Interface mutations in a minibinder against a bacterial cupin

The binder covers a largely hydrophobic stretch of β-strands on a bacterial cupin, together with neighbouring loops, using mainly its two helices.

Target: MRATKKSGTAAEEEWPDRLDALVAAPKHHRRLFENDRVRVLDTRIAPGDTVPVHTHRWPAVHQIVSWSDFVRRDAASRVTADTRGRPAPASLPAVMGGEPLPPHPLENVGAAGLHVISLEQKNPAGW

Starting binder: MARRFRERESREERRELIRILEKIKRLIRRQIRRARRSGSPYSPEEIEVLEELSRRLDRIIEEFR

This is the structural model for those sequences.
């Protein structure tokens, strides 16, 4: 069994700009800061809401401010993640790492808002 | 065409970024301390992921000091 995290791949750099979270899902993602090295996103998804298909091109450090269960699907609508069968974070806020995400919709299937502050690191190999 | 970023941030914007980064750094440190306690459910691999995130964050913060 692999002990290490799988790193990001070239796929994160191949997705169309029109699918970037800020372009394809502006109702749910707000830019708090951006330059050529980093981007900070404020992501908020109301209970029962679905984020349209979008990507996150860069690996990120996520601060989970509030938690709700979610279902992530791929572009063919197959479920790729469903948190309802797993424990919620033990305490909030919580920090986790995230790999780039290919085109996906995301549905908040819980009763609370999902609120995440994400620090995206552009071109991480050059840090 | 929407701009993706500005080439030069204002002083206020940089201060806000640093505030966000320092908060995340404190949270990671807290999580690492909890993960290292006896009886913790965290695997050594999960602790190493947190430590790598901490190092990555340190490098980013240094860039903006």
């Amino acid at each position: 069994m692999r002990a290490t995290k799988k790193s990001g791949t070239a796929a994160e750099e191949e997705w169309p700009d029109r699918l970037d979270a800020l372009v394809a899902a502006p109702k749910h993602h707000r830019r708090l800061f951006e330059n050529d090295r980093v981007r900070v996103l404020d992501t908020r998804i109301a209970p029962g809401d679905t984020v349209p298909v979008h990507t996150h091109r860069w690996p990120a450090v996520h601060q989970i401010v509030s938690w709700s269960d979610f279902v992530r699907r791929d572009a063919a609508s197959r479920v790729t993640a469903d948190t309802r069968g797993r424990p919620a974070p033990a305490s909030l806020p919580a920090v986790m790492g995230g790999e780039p995400l290919p085109p996906h919709p995301l549905e908040n299937v819980g009763a609370a808002g999902l609120h995440v502050i994400s620090l995206e690191q552009k071109n991480p190999a050059g840090w | 065409m929407a701009r993706r970023f500005r080439e030069r941030e204002s002083r206020e914007e940089r201060r806000e970024l640093i505030r966000i980064l320092e908060k995340i750094k404190r949270l990671i440190r807290r999580q690492i301390r909890r993960a290292r306690r006896s009886g913790s459910p965290y695997s050594p691999e999960e602790i190493e992921v947190l430590e790598e995130l901490s190092r990555r964050l340190d490098r980013i913060i240094e860039e903006f000091r």

All structures and effects come from comparing computer models, not from measurement. Each variant is built on and compared with the template, the best design so far. Residues belong to the binder unless assigned to the target.

Carrying F5R, I20V, R30M and L53I, the binder is predicted to be greatly impaired relative to the starting template. Methionine cannot keep the hydrogen bond from R30 to the backbone of target P93, and β-branched isoleucine may fit poorly where L53 lies against target M96 and G97. The variant cannot be placed reliably, so both explanations are tentative.

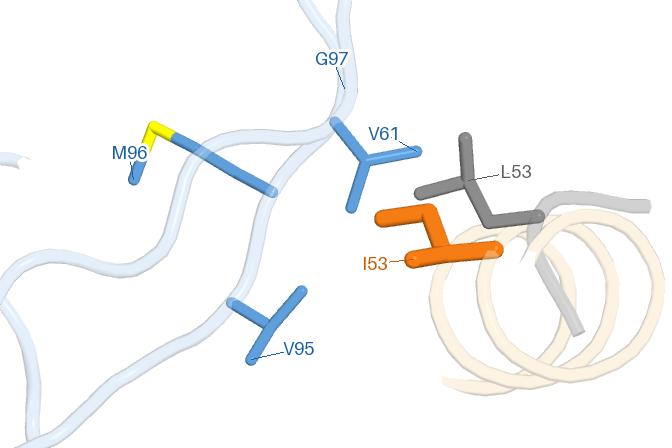
L53I beside target V61, M96 and G97, with the old side chain gray, the new one orange and target residues blue. In every panel, a dashed line is a polar contact in that particular model; some don't hold up in repeat predictions, and the text doesn't count them.

The predicted affinity conferred by A2N, E9V, L27N and F64Y exceeds that of the template. On helix 1, N27 gives up leucine's contact with target V95 but hydrogen-bonds to target Q63. On helix 2, Y64 trades phenylalanine's packing for a hydrogen bond to target N35. Pairing these target amides plausibly helps. V9 keeps the contact with target F33, and N2 stays clear. This variant becomes the template.

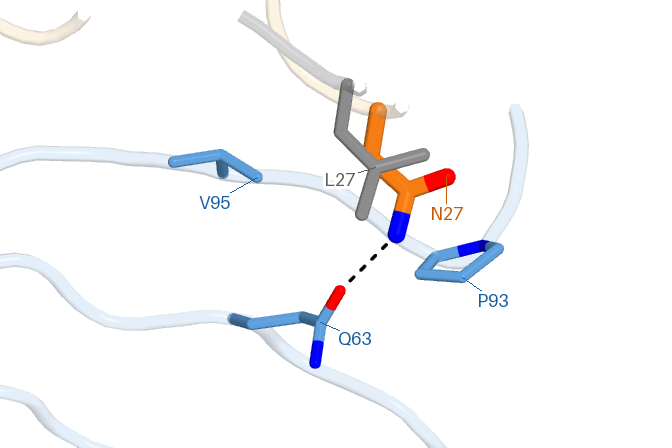
L27N beside target Q63, P93 and V95.

With K23R, L53I, R56Q and Y64M, the binder is expected to hold the target far less firmly. No dependable complex emerges, but methionine lacks the hydroxyl that bonds to target N35, and isoleucine again replaces the leucine over target M96 and G97.

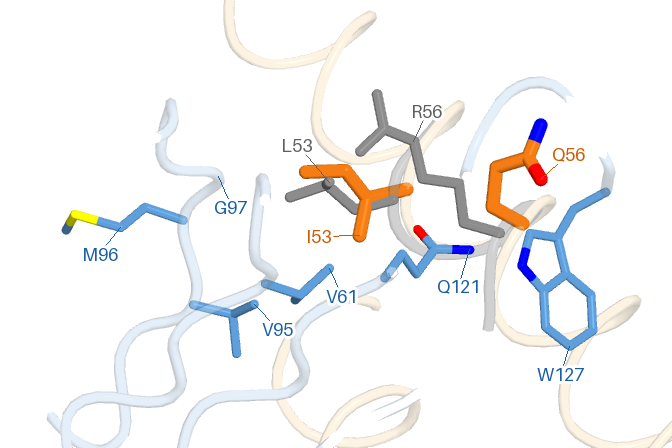
L53I and R56Q, overlaid on the template's pose, near target M96, G97 and Q121.

For this binder, F5A, E16L and I60V together help predicted binding. A5 loses the contact with target R37, and L16 grazes target L32. V60 leaves target L119 but stays against target Q121 and W127, which now also engage R56, by a hydrogen bond, and R59, respectively. The smaller valine may let helix 2 settle closer. All three mutations are carried forward.

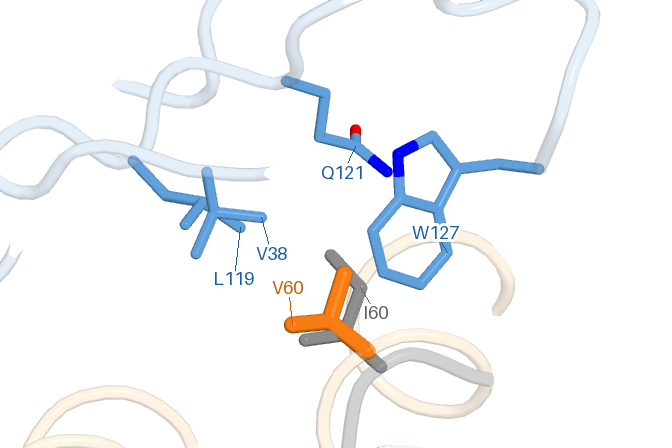
I60V among target V38, L119, Q121 and W127.

Carrying I24M, N27E and Y64W, the binder is severely impaired in modelled binding, and its position is uncertain. Glutamate brings a charge to the site where N27 bonds to target Q63, tryptophan removes the hydroxyl facing target N35, and methionine lengthens the side chain against target Q63 and V95. Any could contribute.

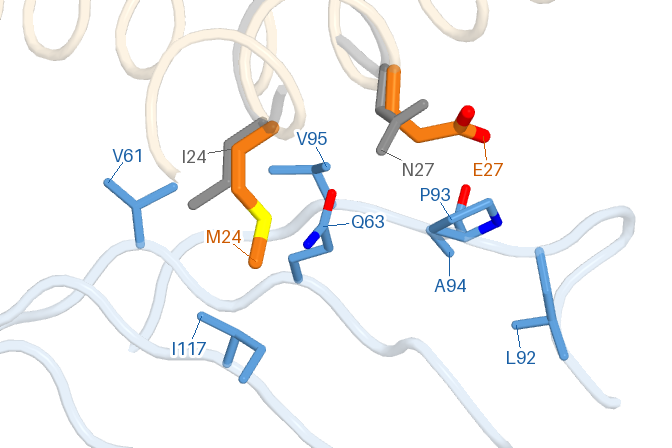
I24M and N27E, overlaid on the template's pose, near target Q63, P93 and V95.

The computed affinity conferred by R30N, L50I and R56E trails far behind the template's. R30 and L50 only brush the target, so suspicion falls on reversing the charge of R56, the partner of target Q121, although no reliable structure confirms this.

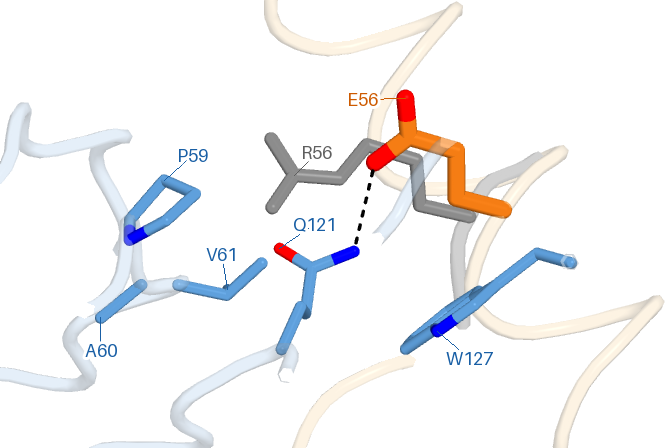
R56E near target V61, Q121 and W127.

With S38E, E46F, R56Q and R59K, the binder is predicted to hold the target much less firmly, with no well-defined arrangement. S38 and E46 lie outside the interface, whereas R56 bonds to target Q121 and R59 to the backbone of target W127. Shorter side chains without a guanidinium group may support this region less well.

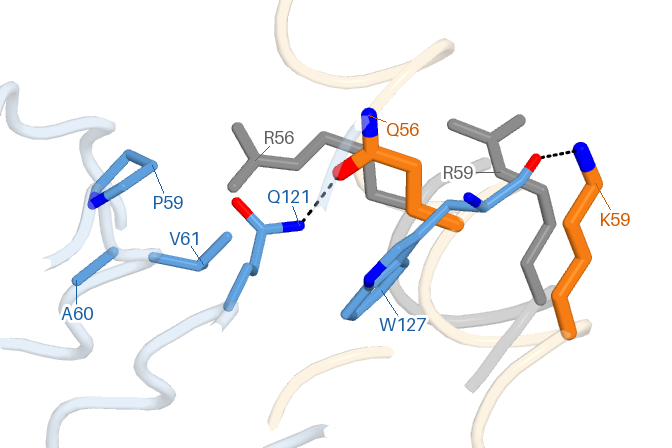
R56Q and R59K near target Q121 and W127.

For this binder, E13D, L17I and L50M strongly hinder modelled binding. E13 and L17 both rest against target F33, and shortening one while moving the branch of the other may uncover its ring. L50 only skims target V95. The new contacts cannot be established.

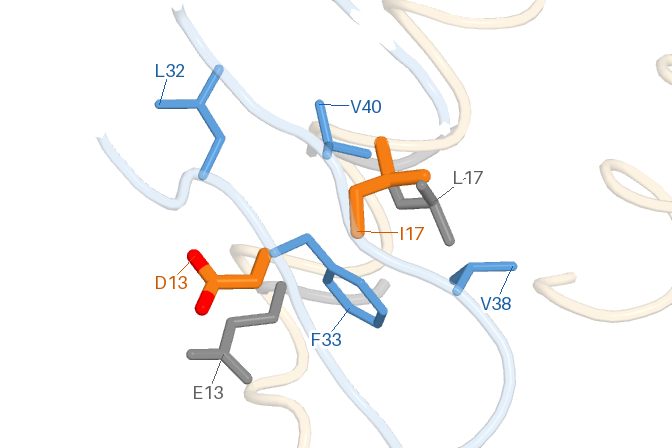
L17I and E13D, overlaid on the template's pose, near target L32 and F33.

Carrying R8G and Y42A, the binder improves on the template in predicted binding. Neither position 8, in a loop, nor position 42, in helix 2, steadily touches the target before or after. L57 gains a hydrophobic contact with target V61, but the contacts do not explain how the mutations bring this about. Both enter the template.

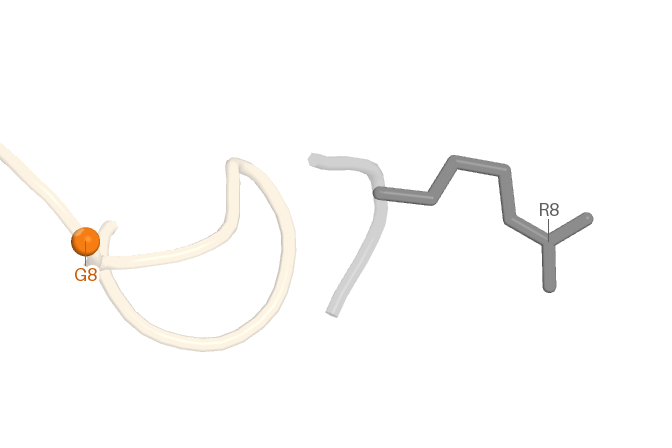
R8G, with the earlier binder overlaid on the new pose and no target residue close enough to draw.

The expected affinity conferred by R4E, I24M and R56Q trails that of the template. M24 keeps its contact with target Q63 but shifts from target V95 to target I117, S118 and L119. Q56 loses the hydrogen bond to target Q121, and position 4 remains outside the interface. Methionine's new contacts apparently do not make up for the losses.

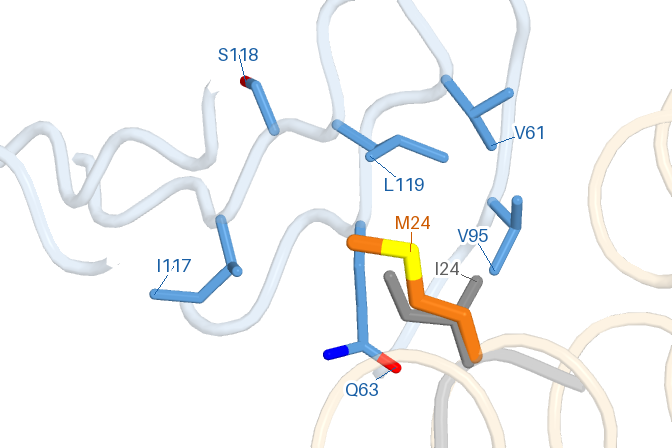
I24M among target Q63, V95, I117, S118 and L119.

With R6V and R56Q, the modelled binder holds the target far less firmly. Position 6 makes no lasting contact either way, and Q56 still bonds to target Q121. However, L57 leaves target V61, V60 leaves target Q121, and R59 loses its bond to target W127. Arginine at 56 may therefore help seat helix 2, though an indirect effect of R6V is possible.

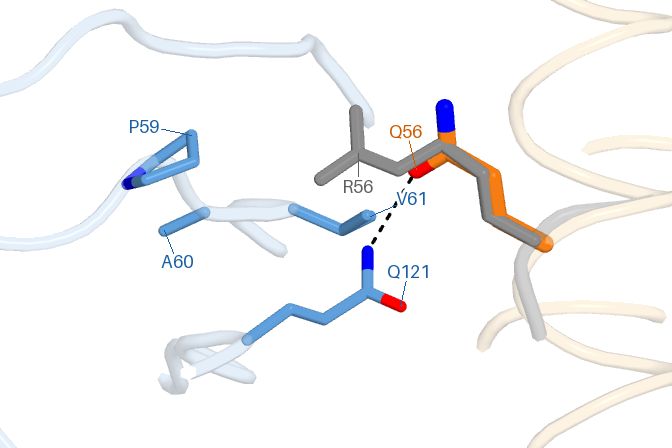
R56Q beside target P59, A60, V61 and Q121.

For this binder, L53F and R56H greatly hinder predicted binding. Locally, both rings add contacts: F53 reaches target V61, and H56 meets target W127 while keeping the bond to target Q121. Yet L57, R59 and V60 suffer the same losses as in the preceding variant, suggesting that the rings fit at their neighbours' expense.

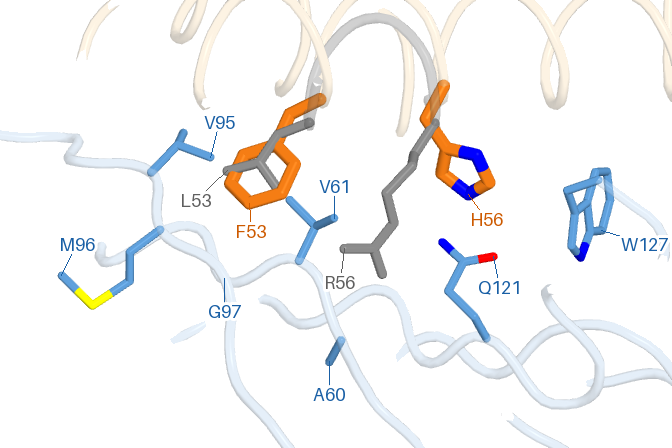
L53F and R56H near target V61, M96, Q121 and W127.

Carrying K23N and E63D, the binder is essentially unchanged in computed binding, and the template is retained. Position 23 grazes target Q63 either way. The shorter D63 loses the salt bridge to target R37 and the contact with target W127, from which R59 and V60 also loosen, while A5 meets target R37. The salt bridge appears dispensable.

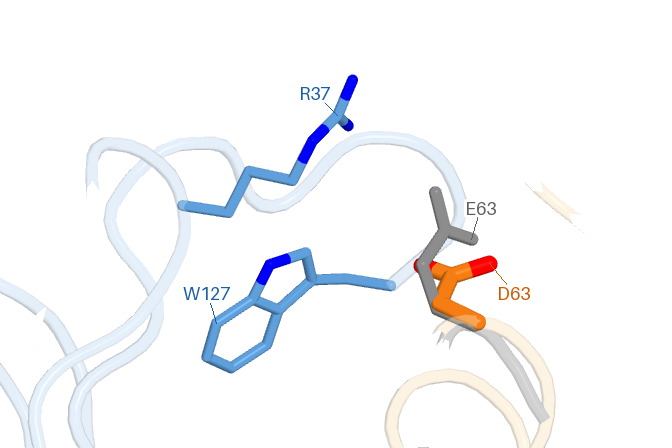
E63D beside target R37 and W127.

The predicted affinity conferred by I20Y, L21F, K23Y and R34K falls far below the template's. I20 normally sits against target L32 and V40, L21 against target L119, and R34 against target S91. Aromatic rings may overcrowd this face of helix 1, although the variant's placement is too uncertain to tell.

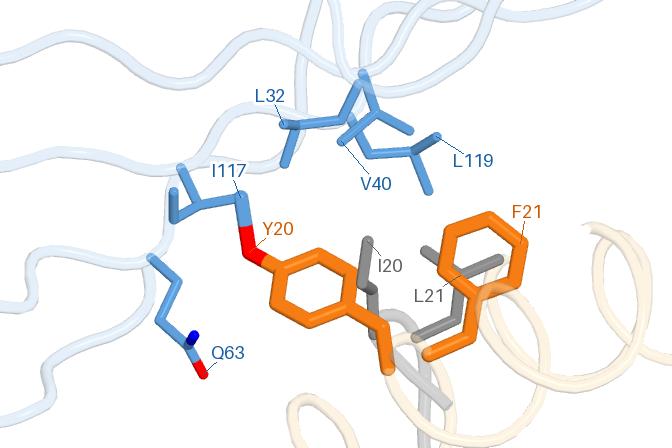
I20Y and L21F near target L32, V40 and L119.

With L17W, I24Q, V60I and E63L, the binder is expected to hold the target much more weakly, and no credible complex results. Tryptophan may be too bulky beside target F33, and glutamine too polar beside target V95. Position 60 also grows, and L63 cannot form a salt bridge.

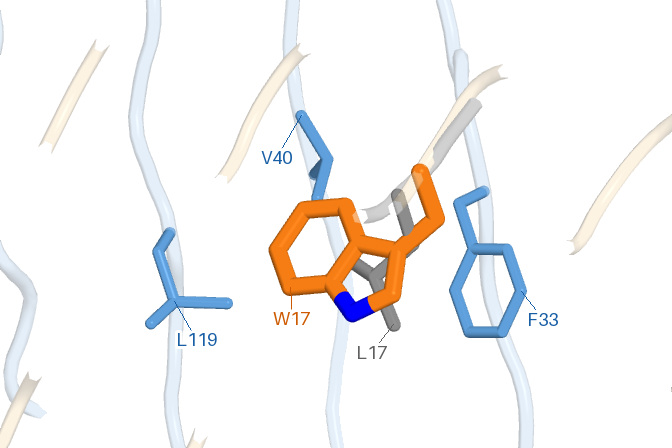
L17W, overlaid on the template's pose, near target F33, V40 and L119.

For this binder, R15Q, R29A and E63D are predicted to be roughly binding-neutral and are not kept. Positions 15 and 29 of helix 1 stay off the interface. D63 again releases target R37 and W127, supporting the inference that these E63 contacts add little.

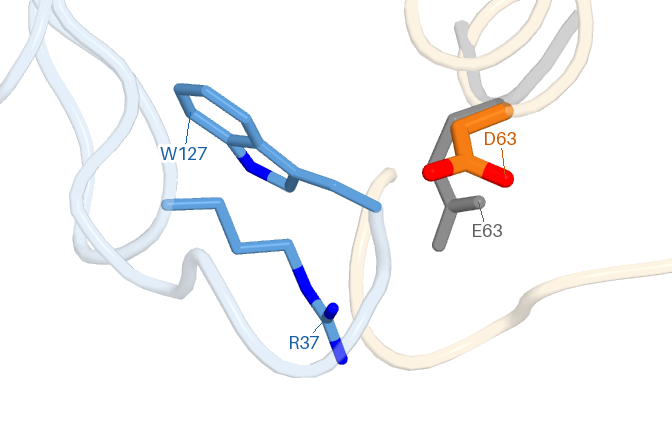
E63D with target R37 and W127.

Carrying N2D, L17P, I28K and Q31N, the binder is heavily impaired in predicted binding and has no trustworthy placement. Proline probably disrupts helix 1 beside target F33. Lysine puts a charge where I28 meets hydrophobic target V95, and asparagine may be too short to keep Q31's bond to that residue's backbone.

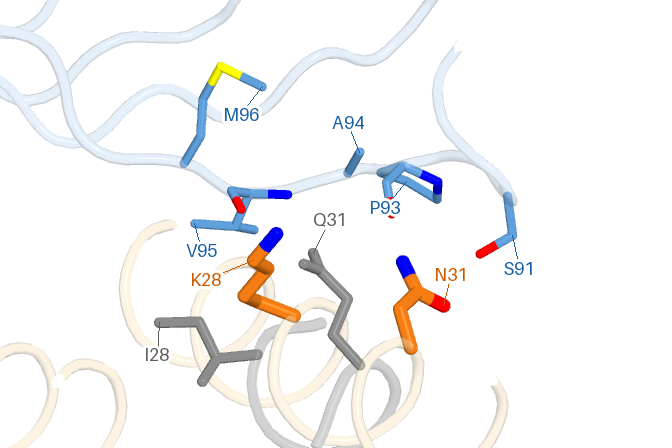
Q31N and I28K, overlaid on the template's pose, near target A94 and V95.

The modelled affinity conferred by L21Y, N27I and V60I trails the template's by a wide margin. I27 spreads across target P93, A94 and V95 but cannot hydrogen-bond to target Q63. Y21 stays on target L119, joined by I20 and I24. Meanwhile, I60 only skims target Q121 and W127, and L53 leaves target M96 and G97. The added bulk may tip helix 2 away.

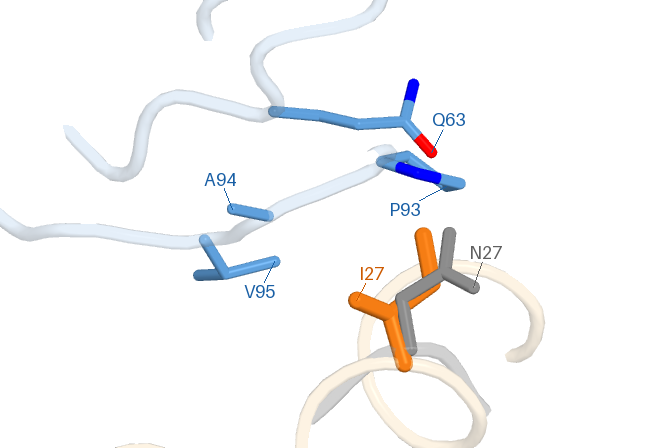
N27I beside target Q63, P93, A94 and V95.

The best design combines A2N, F5A, R8G, E9V, E16L, L27N, Y42A, I60V and F64Y. It is predicted to bind far better than the starting binder, through a confidently modelled interface.

Final binder: MNRRAREGVSREERRLLIRILEKIKRNIRRQIRRARRSGSPASPEEIEVLEELSRRLDRVIEEYR

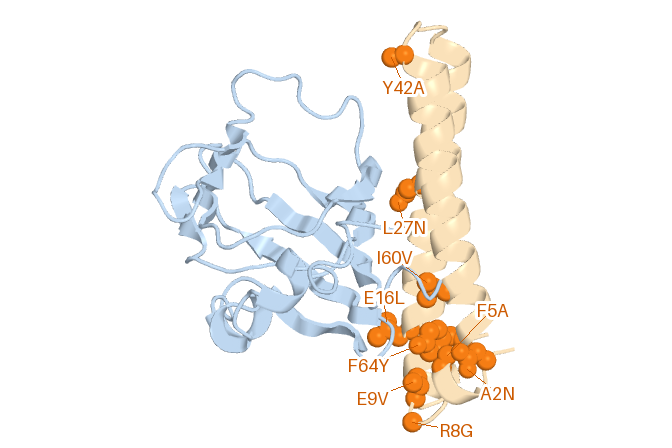
The final complex, with the target pale blue, the binder pale orange and side chains that differ from the start as orange spheres.

Because mutations always come in groups, preferences at single positions remain inferences. Over the target's strands, the predictions favor aliphatic side chains of moderate size. On helix 1, L17 covers target F33, assisted by E13 and the loop residue V9. I20 meets target L32 and V40, L21 meets target L119, and I24 and I28 meet target V95. On helix 2, L53 covers target M96 and G97, L57 meets target V61, and a compact V60 fits against target V38, Q121 and W127.

Around this core, the predictions favor hydrogen-bonding side chains of suitable reach: N27 for target Q63, Q31 for the backbone of target V95, Y64 for target N35, R59 for the backbone of target W127, and R56 for target Q121. Every variant that replaces R56 fares worse, whereas the E63 salt bridge appears optional. The models argue against aromatic bulk or charge in the aliphatic core, proline in helix 1, and extra local contacts that unseat the rest of helix 2.